# Fitting a helical minibinder to the strands of ComK

A surface built from β-strands and loops poses a mixed chemical problem. Its nonpolar side chains offer a partner something to bury, but between them lie charges and backbone groups that give up water only at a cost. The site considered here, on the competence protein ComK from Priestia, was such a surface, and its partner was a 91-residue helical minibinder.

Target sequence: MTNDEKYQIGLTTKALIPVNDPVHRTKVLDEAGEYMLSKTCKQLLEEACIRELSTFKGSIAAVRKMFPYKQLTPLVINRSQAIIAFPTSSPNDYGCAWIFASHVHTSHTLATVDPTSMLIHFKDGTFIPVKLSYYSLEKSWPERLLFVITV

Starting binder sequence: SKREQLIELANEYLDEQERRIGNIPSDKRKLRALRRKAIKALRESPDPVRAFAKMLIDQVRLALQSPTLPSPDSDDFFAAWERADEIAAEQ

The two are predicted to dock like this:
């Protein structure tokens, strides 16, 4: 695991997973490997926004004004590089994970196991199960990931 | 029986996952707790194939929450799932 001060969200970031651990708050899935960080998902995302001269709240607000998102709004960190993170639930929820759209190959429901779960397959062959809010499932989560890259 | 075969498969899979971990007591406790819950579900569920698939998913979730538990190998994960489906289809 790399030092918290050294990891930055970038082109190779695949996902941010909140963890309930006394020391660590986020597991980062990256093309280079997995990292356990003491910063929260929101802290990492805010730092990434600041590097792009924006804020988490400002970026969310901008997306909501440009696109028909009312809930579960994706965070556009860098539009030209397609560094765009989709939340699996409300950003204020304890279990909200963030999936970076450009790394997703496909996804499919795990409804036979858990009606709120999806399996996310990344382009590099790795996979994770995620728990989605009911709203995310209703909105055909995987198809919505492509919406932002066309603008 | 199908149920007994699935219980045996679950124990084989979880034994392999335990072999992959280091000597970290909290990780061992978490995997053993997962095993107890999974085996109970396999014995009691009206749908033991579904209970097996849930065990596979729960193990990945446990690994994602841990700083030290390794993520499961994709080939092993899907091979176990496919084997469980084959057992369910036997008649």
């Amino acid at each position: 695991m790399t030092n918290d001060e050294k990891y930055q969200i970038g082109l190779t970031t695949k996902a941010l997973i909140p963890v309930n651990d006394p020391v660590h708050r986020t597991k980062v899935l990256d093309e280079a490997g997995e990292y356990m960080l003491s910063k929260t998902c929101k802290q990492l995302l805010e730092e990434a926004c600041i590097r792009e001269l924006s804020t988490f709240k400002g970026s969310i607000a901008a997306v909501r004004k440009m696109f028909p998102y009312k809930q579960l709004t994706p965070l556009v960190i860098n539009r030209s590089q397609a560094i765009i993170a989709f939340p699996t639930s409300s950003p204020n929820d304890y279990g909200c994970a963030w999936i970076f759209a450009s790394h997703v190959h496909t996804s499919h429901t795990l409804a036979t196991v858990d009606p709120t779960s999806m399996l996310i397959h990344f382009k590099d062959g790795t996979f994770i199960p995620v728990k989605l809010s009911y709203y995310s499932l209703e909105k055909s989560w995987p198809e919505r990931l492509l919406f932002v890259i066309t603008v | 029986s199908k149920r007994e075969q699935l219980i045996e498969l679950a124990n084989e899979y979880l034994d392999e996952q335990e072999r992959r971990i280091g000597n970290i007591p909290s990780d061992k406790r978490k995997l053993r707790a997962l095993r107890r819950k999974a085996i109970k579900a396999l014995r009691e569920s009206p749908d033991p194939v579904r209970a097996f698939a849930k065990m596979l998913i729960d193990q990945v979730r446990l690994a994602l929450q841990s700083p030290t538990l390794p993520s499961p190998d994709s080939d092993d994960f899907f091979a176990a799932w496919e084997r469980a489906d084959e057992i369910a289809a036997e008649q």

All structures and all shifts in binding were computed, and none was checked by experiment.

In the starting model, binder helix 3 ran past the target's Val113, Leu110 and Pro129. The following loop met target Lys27, Glu34 and Met36, and helix 4 lay against target Phe127, Leu119 and His121. Each step mutated the working design, the best found up to then, and was judged against it.

## Step 1: K54Y and I57V

With K54Y and I57V in helix 3, computed binding went down. Binder Lys54 had rested against target Val113, and Ile57 against Leu110 and Pro129. Tyrosine replaced a flexible chain with a broad ring, while valine shortened a nonpolar contact. Either could have spoiled the fit, but the variant could not be placed reliably on the target, and the starting design was kept.

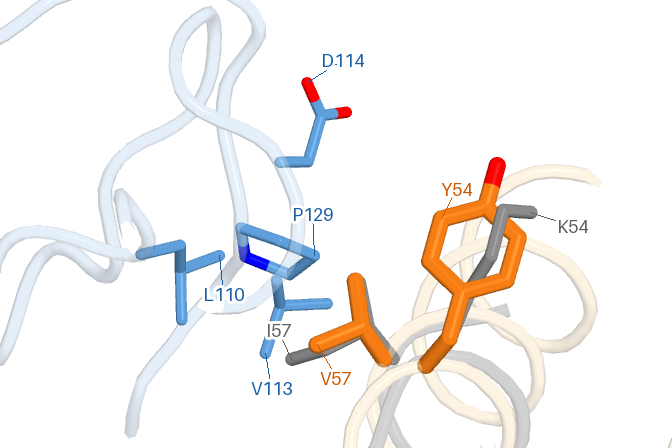
K54Y and I57V near target Leu110, Val113 and Pro129, with old side chains in gray, new ones in orange and target residues in blue. Here and below, any dashes link polar atoms that lie close in one sampled model; the discussion ignores those that don't recur across predictions.

## Step 2: I57L and S66T

Pairing I57L in helix 3 with S66T in the loop lowered computed binding. Leucine rearranged the branching of a side chain that had touched target Leu110 and Pro129. Threonine added a methyl group at binder Ser66, whose backbone had hydrogen-bonded to target Lys27. No dependable binding geometry emerged to show which mattered, and both were dropped.

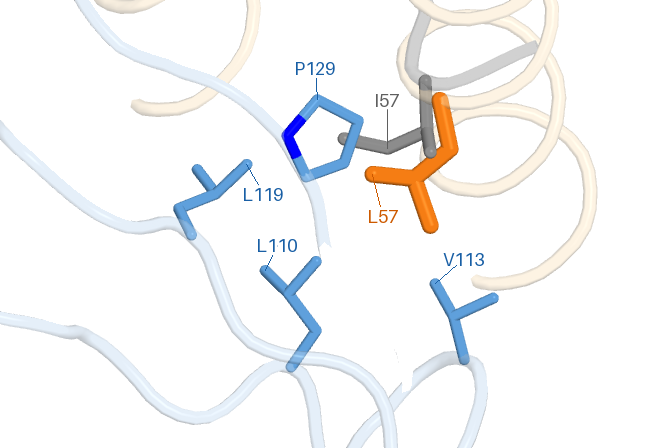
I57L beside target Leu110, Val113, Leu119 and Pro129.

## Step 3: V60A

V60A, in helix 3, sent computed binding sharply up. Binder Val60 had touched target Phe127 and Pro129, whereas alanine touched only Pro129. The surrounding interface shifted as well. Binder Leu64 gained contact with target Ile17 and Pro129, and binder Pro67 with target Asp21. Binder Ile57 left Pro129, and Gln65 lost its contact with target Val19 and its hydrogen bond to the Pro18 backbone.

The branched valine may have propped the helix away from the strands, so that trimming it let Leu64 settle in. Alanine also suits a helix better. This variant became the working design.

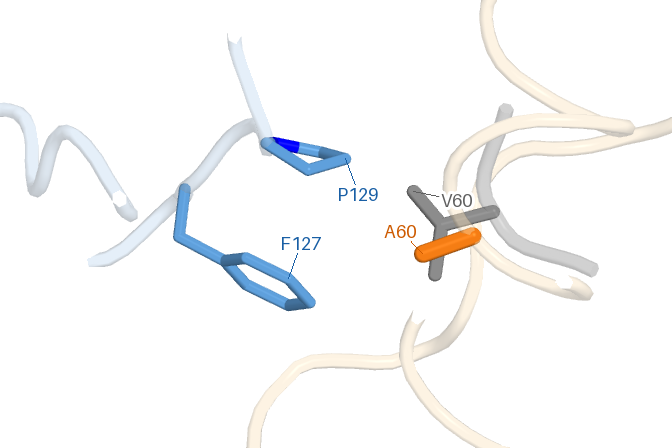
V60A facing target Phe127 and Pro129.

## Step 4: S74I

Computed binding fell steeply with S74I in helix 4. Binder Ser74 had lain against target Phe127 and hydrogen-bonded to the backbone of Gly125. Isoleucine removed the hydroxyl and added branched bulk, probably too much for a position so close to the target's main chain. The variant's placement was uncertain, and serine stayed.

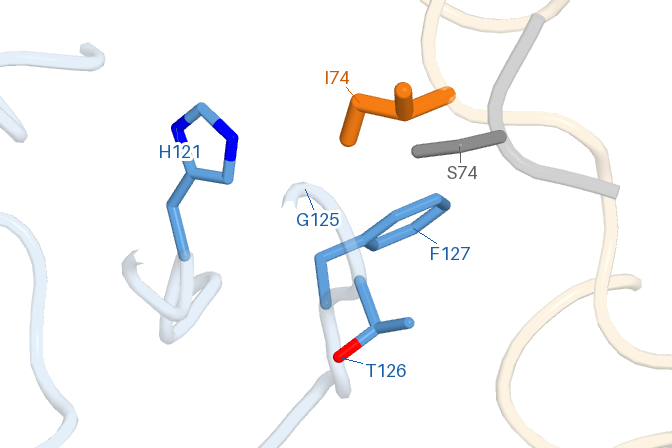
S74I near target His121, Gly125 and Phe127.

## Step 5: A53N and W81F

A53N in helix 3 and W81F in helix 4 together brought a large drop in computed binding. Binder residue 53 only grazed target Val113, as either alanine or asparagine. Binder Trp81 had brushed target Leu110, while phenylalanine made no lasting contact, and binder Pro67 lost target Asp21.

These small differences did not explain so large a loss. Asparagine's poor fit to helices, or the loss of support from the larger ring, might have contributed. Neither mutation was kept.

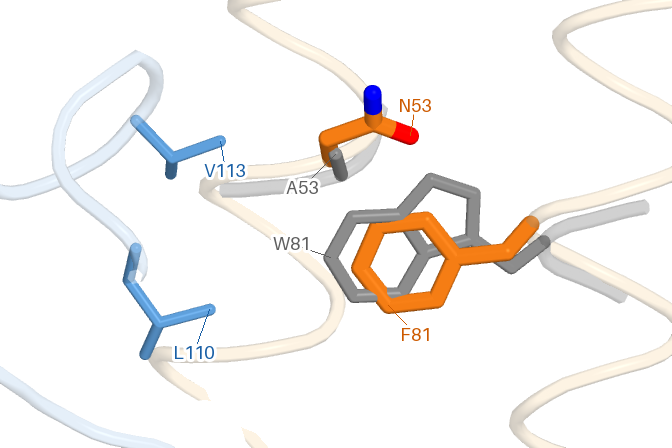
A53N and W81F near target Leu110 and Val113.

## Step 6: R61S and F77M

When R61S in helix 3 was combined with F77M in helix 4, computed binding went far down. Binder Arg61 had formed a salt bridge with target Asp114 and a hydrogen bond to Ser117, while lying against the like-charged Lys131. Binder Phe77 had rested on target Phe127. Serine lacked arginine's reach, and methionine lacked a flat aromatic face. With no trustworthy model of the complex, the loss could not be divided between them, and the pair was discarded.

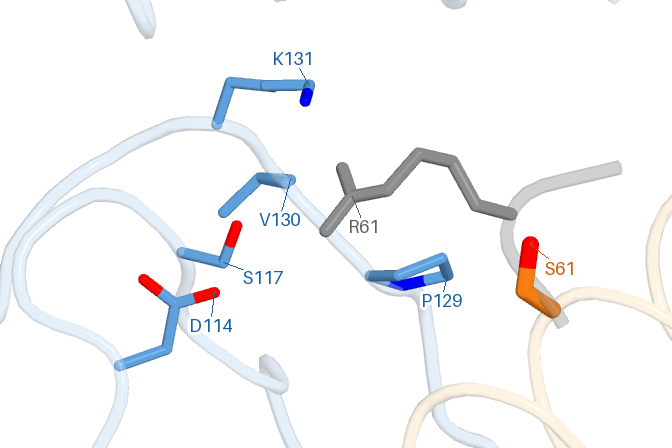
R61S among target Asp114, Ser117 and Lys131.

## Step 7: R61E

R61E alone left computed binding about level. Reversing this helix 3 charge exchanged its partners: binder Glu61 formed a salt bridge with target Lys131 and touched Pro129, but now sat near the like charge of Asp114. The Ser117 hydrogen bond disappeared, as did binder Pro67's contact with target Asp21. Between an acid and a base, either charge apparently bought one attraction at the price of one repulsion. The working design retained arginine.

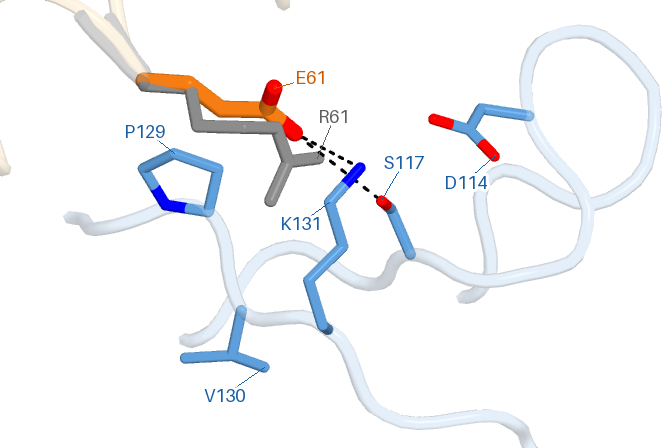
R61E with target Asp114, Ser117, Pro129 and Lys131.

## Step 8: R61K and F78M

The combination of R61K in helix 3 and F78M in helix 4 drove computed binding down heavily. Lysine preserved the charge that had paired with target Asp114. Methionine replaced a ring that had fitted against target Leu119, His121 and Phe127. Since even charge reversal at binder position 61 had been tolerated, the loss of Phe78 was the likelier cause, although the mutations were not separated and the bound geometry was unresolved. Neither was adopted.

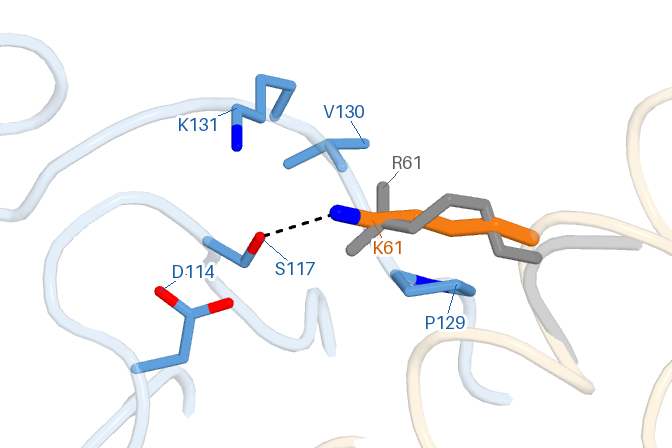
R61K near target Asp114, Ser117 and Lys131.

## Step 9: S66P

Computed binding dropped a long way when S66P was placed in the loop. Binder Ser66 had used its backbone to hydrogen-bond with target Lys27. Proline restricts backbone angles and has no amide hydrogen, so it may have bent the loop out of register, though no reliable structure was obtained. Together with the earlier threonine variant, this hinted at a loop sensitive to branching or constraint. Serine remained.

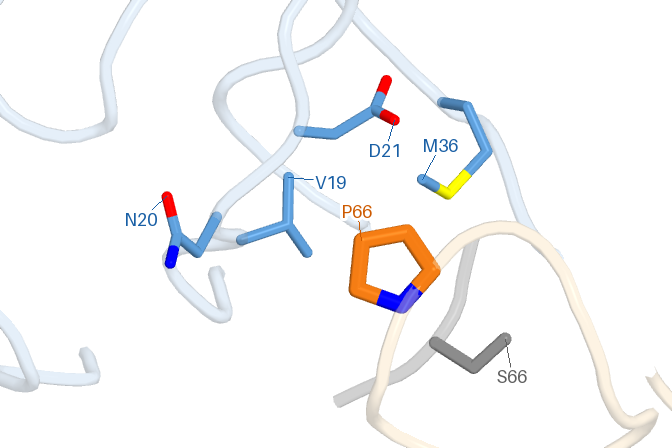
S66P near target Val19, Asn20, Asp21 and Met36.

## Step 10: S74A and A79G

With S74A and A79G, both in helix 4, computed binding went up. Binder Ala74 still touched target Phe127 but gave up the hydrogen bond to Gly125. Binder residue 79 had no persistent target contact before or after, and Pro67 lost target Asp21.

The serine's hydrogen bond was evidently dispensable, perhaps because it scarcely repaid the cost of stripping water from the hydroxyl. That suggested small size mattered most at position 74, but a contribution from Gly79 could not be excluded. Both mutations entered the working design.

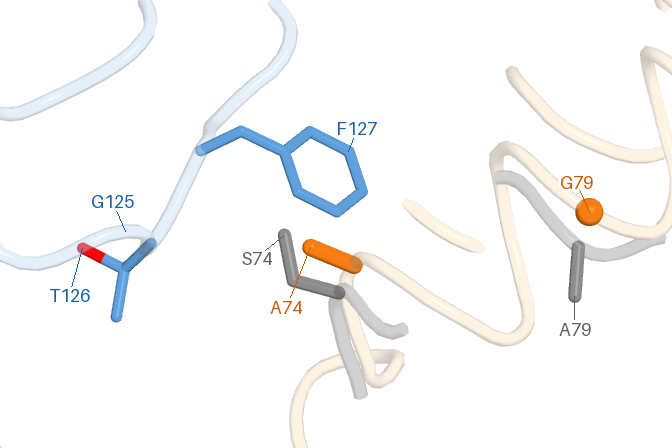
S74A and A79G, shown with target Gly125, Thr126 and Phe127.

## Step 11: A53L and R61E

A53L and R61E, both in helix 3, took computed binding far down. In the working design, binder Ala53 now touched target Val113, while Arg61 bonded to Ser117 and leaned on Lys131, without its former salt bridge. The variant found no convincing placement. R61E had been neutral earlier, which cast suspicion on leucine's fit beside Val113, but the background had changed and the combination might have been responsible. Both were set aside.

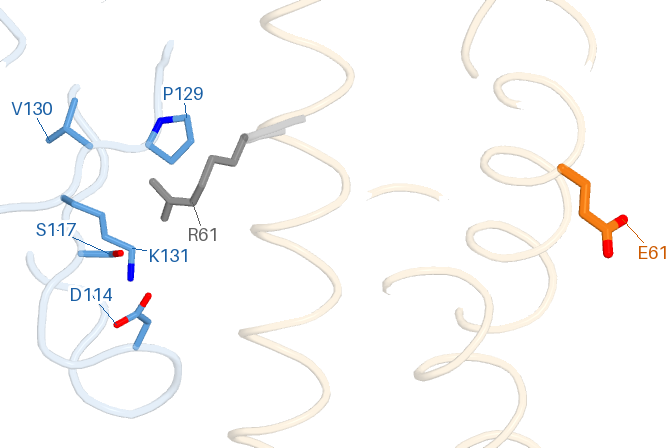
R61E near target Asp114, Ser117 and Lys131, with the variant laid onto the earlier design's pose.

## Step 12: L64Y

L64Y, at the end of helix 3, moved computed binding down. Binder Leu64 had fitted against target Ile17 and Ile128, with its backbone bonded to Lys27. Tyrosine kept all of this, reached Leu29 and Pro129, and hydrogen-bonded to the backbone of Phe127. The richer contacts did not explain the decline. Accommodating a rigid ring and burying its hydroxyl may have cost more than they returned. Leucine was retained.

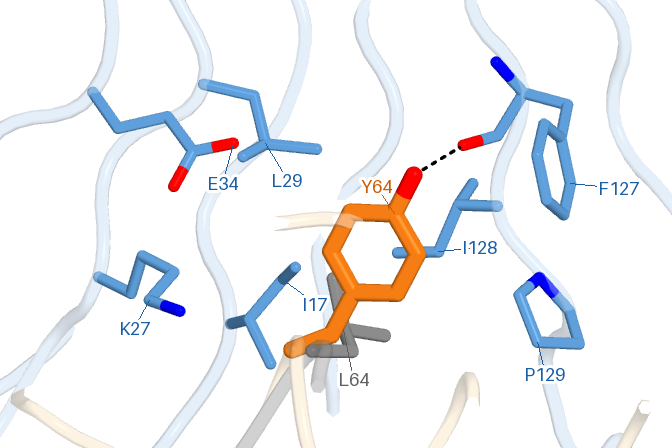
L64Y among target Ile17, Leu29, Phe127, Ile128 and Pro129.

## Step 13: R50I and A53I

Computed binding held roughly steady under R50I and A53I in helix 3. Binder Arg50 had lain against target Thr112 and hydrogen-bonded to its backbone, whereas isoleucine merely skimmed Thr112 and Val113. Binder Ile53 touched Val113 as alanine had, and Trp81 lost that contact. Position 53 could therefore hold a larger residue in this setting, so bulk alone did not account for step 11. Gains and losses may have cancelled, and the working design stood.

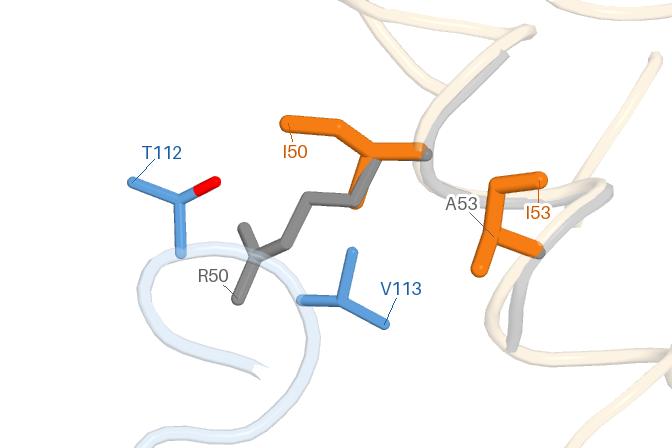
R50I and A53I beside target Thr112 and Val113.

## Step 14: A63T and L64I

Introducing A63T and L64I at the end of helix 3 cut computed binding severely. Both binder backbones still bonded to target Lys27, and Ile64 touched Ile17 and Ile128 just as leucine had, so the contacts offered no explanation. Threonine and isoleucine both branch next to the backbone, which could have strained this last helical turn. The pair was not carried forward.

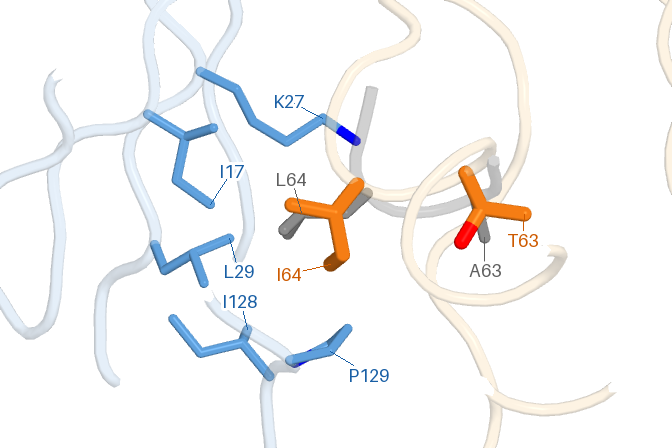
A63T and L64I near target Ile17, Lys27 and Ile128.

## Step 15: P67E and A74Q

P67E in the loop and A74Q in helix 4 gave a steep fall in computed binding. Binder residue 67 still touched target Met36, and residue 74 still touched Phe127. Elsewhere, binder Arg50 gained a hydrogen bond to the backbone of target Val113, and Arg61 came near the positive charge of Lys131.

Glutamate may have loosened a loop that proline had stiffened, and glutamine, like isoleucine earlier, may have been too large for position 74. Their effects could not be told apart, and both were abandoned.

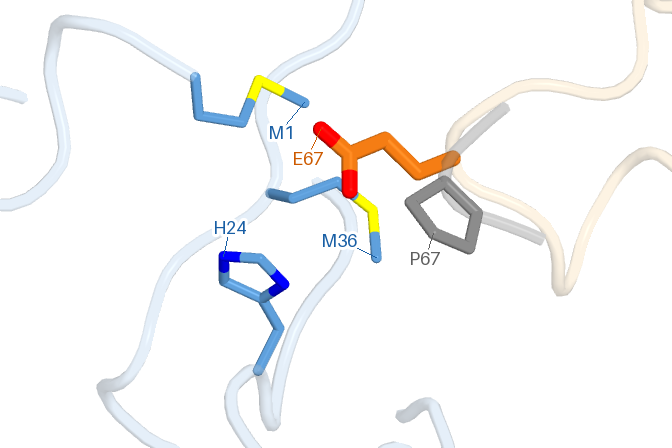
P67E near target Met1, His24 and Met36.

## Step 16: I57L

I57L on its own made no appreciable difference to computed binding. In helix 3, binder Leu57 kept isoleucine's contact with target Leu110 and added Pro129. Binder Arg50 traded side-chain contact with target Thr112 for a hydrogen bond to the Val113 backbone, and Arg61 approached the charge of Lys131. Either isomer seemed to suit this nonpolar patch, which pointed toward S66T as the problem in step 2, albeit on a different background. Isoleucine stayed.

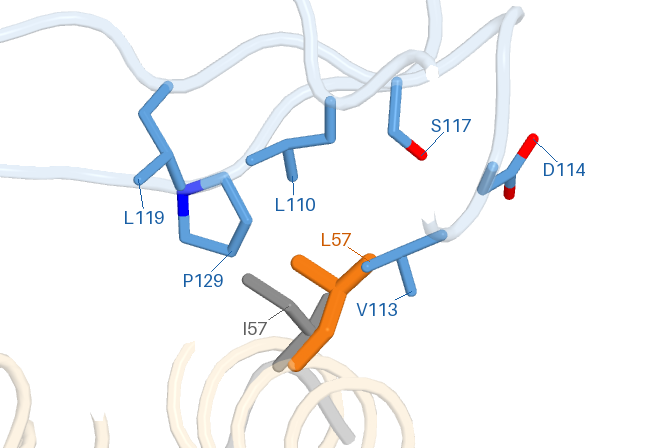
I57L near target Leu110, Val113, Leu119 and Pro129.

## The final design

The best design overall carried V60A, S74A and A79G. Its computed binding was far above that of the start, and its interface was modelled with confidence.

Final binder sequence: SKREQLIELANEYLDEQERRIGNIPSDKRKLRALRRKAIKALRESPDPVRAFAKMLIDQARLALQSPTLPSPDADDFFGAWERADEIAAEQ

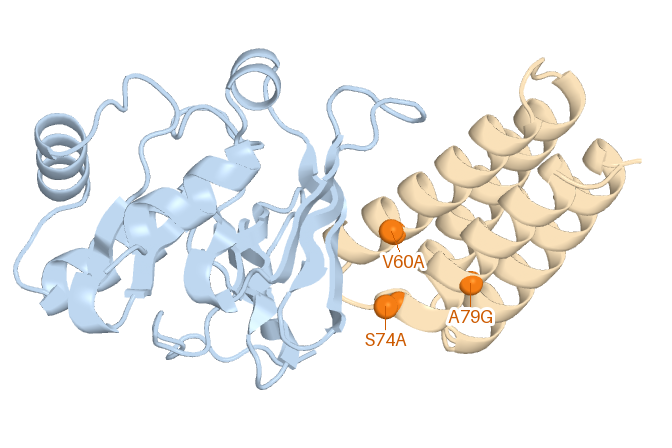
The whole final complex, with the target in pale blue, the binder in pale orange and the side chains that differ from the start as orange spheres.

## What this target wants from a binder

The predictions favored small side chains close to the target's strands: alanine at binder position 60 against Pro129, and alanine at 74 against Phe127, the latter tested only alongside Gly79. Larger nonpolar residues carried the surrounding interface. Binder Leu64 met target Ile17 and Ile128, isoleucine or leucine at 57 met Leu110, and Trp81 met Val113. Binder Phe77 and Phe78 covered target Phe127, with Phe78 also reaching Leu119 and His121. These rings appeared worth keeping, though each was replaced only in a double mutant.

Among polar features, the models favored preserving the backbone hydrogen bonds from binder Ala63, Leu64 and Ser66 to target Lys27, with Pro67 beside Met36. Binder position 61, between target Asp114 and Lys131, showed no clear preference between arginine and glutamate when changed alone. The predictions argued against bulk at 60 or 74, tyrosine at 64 and proline at 66 and, less certainly, against branching next to the backbone at 63, 64 and 66.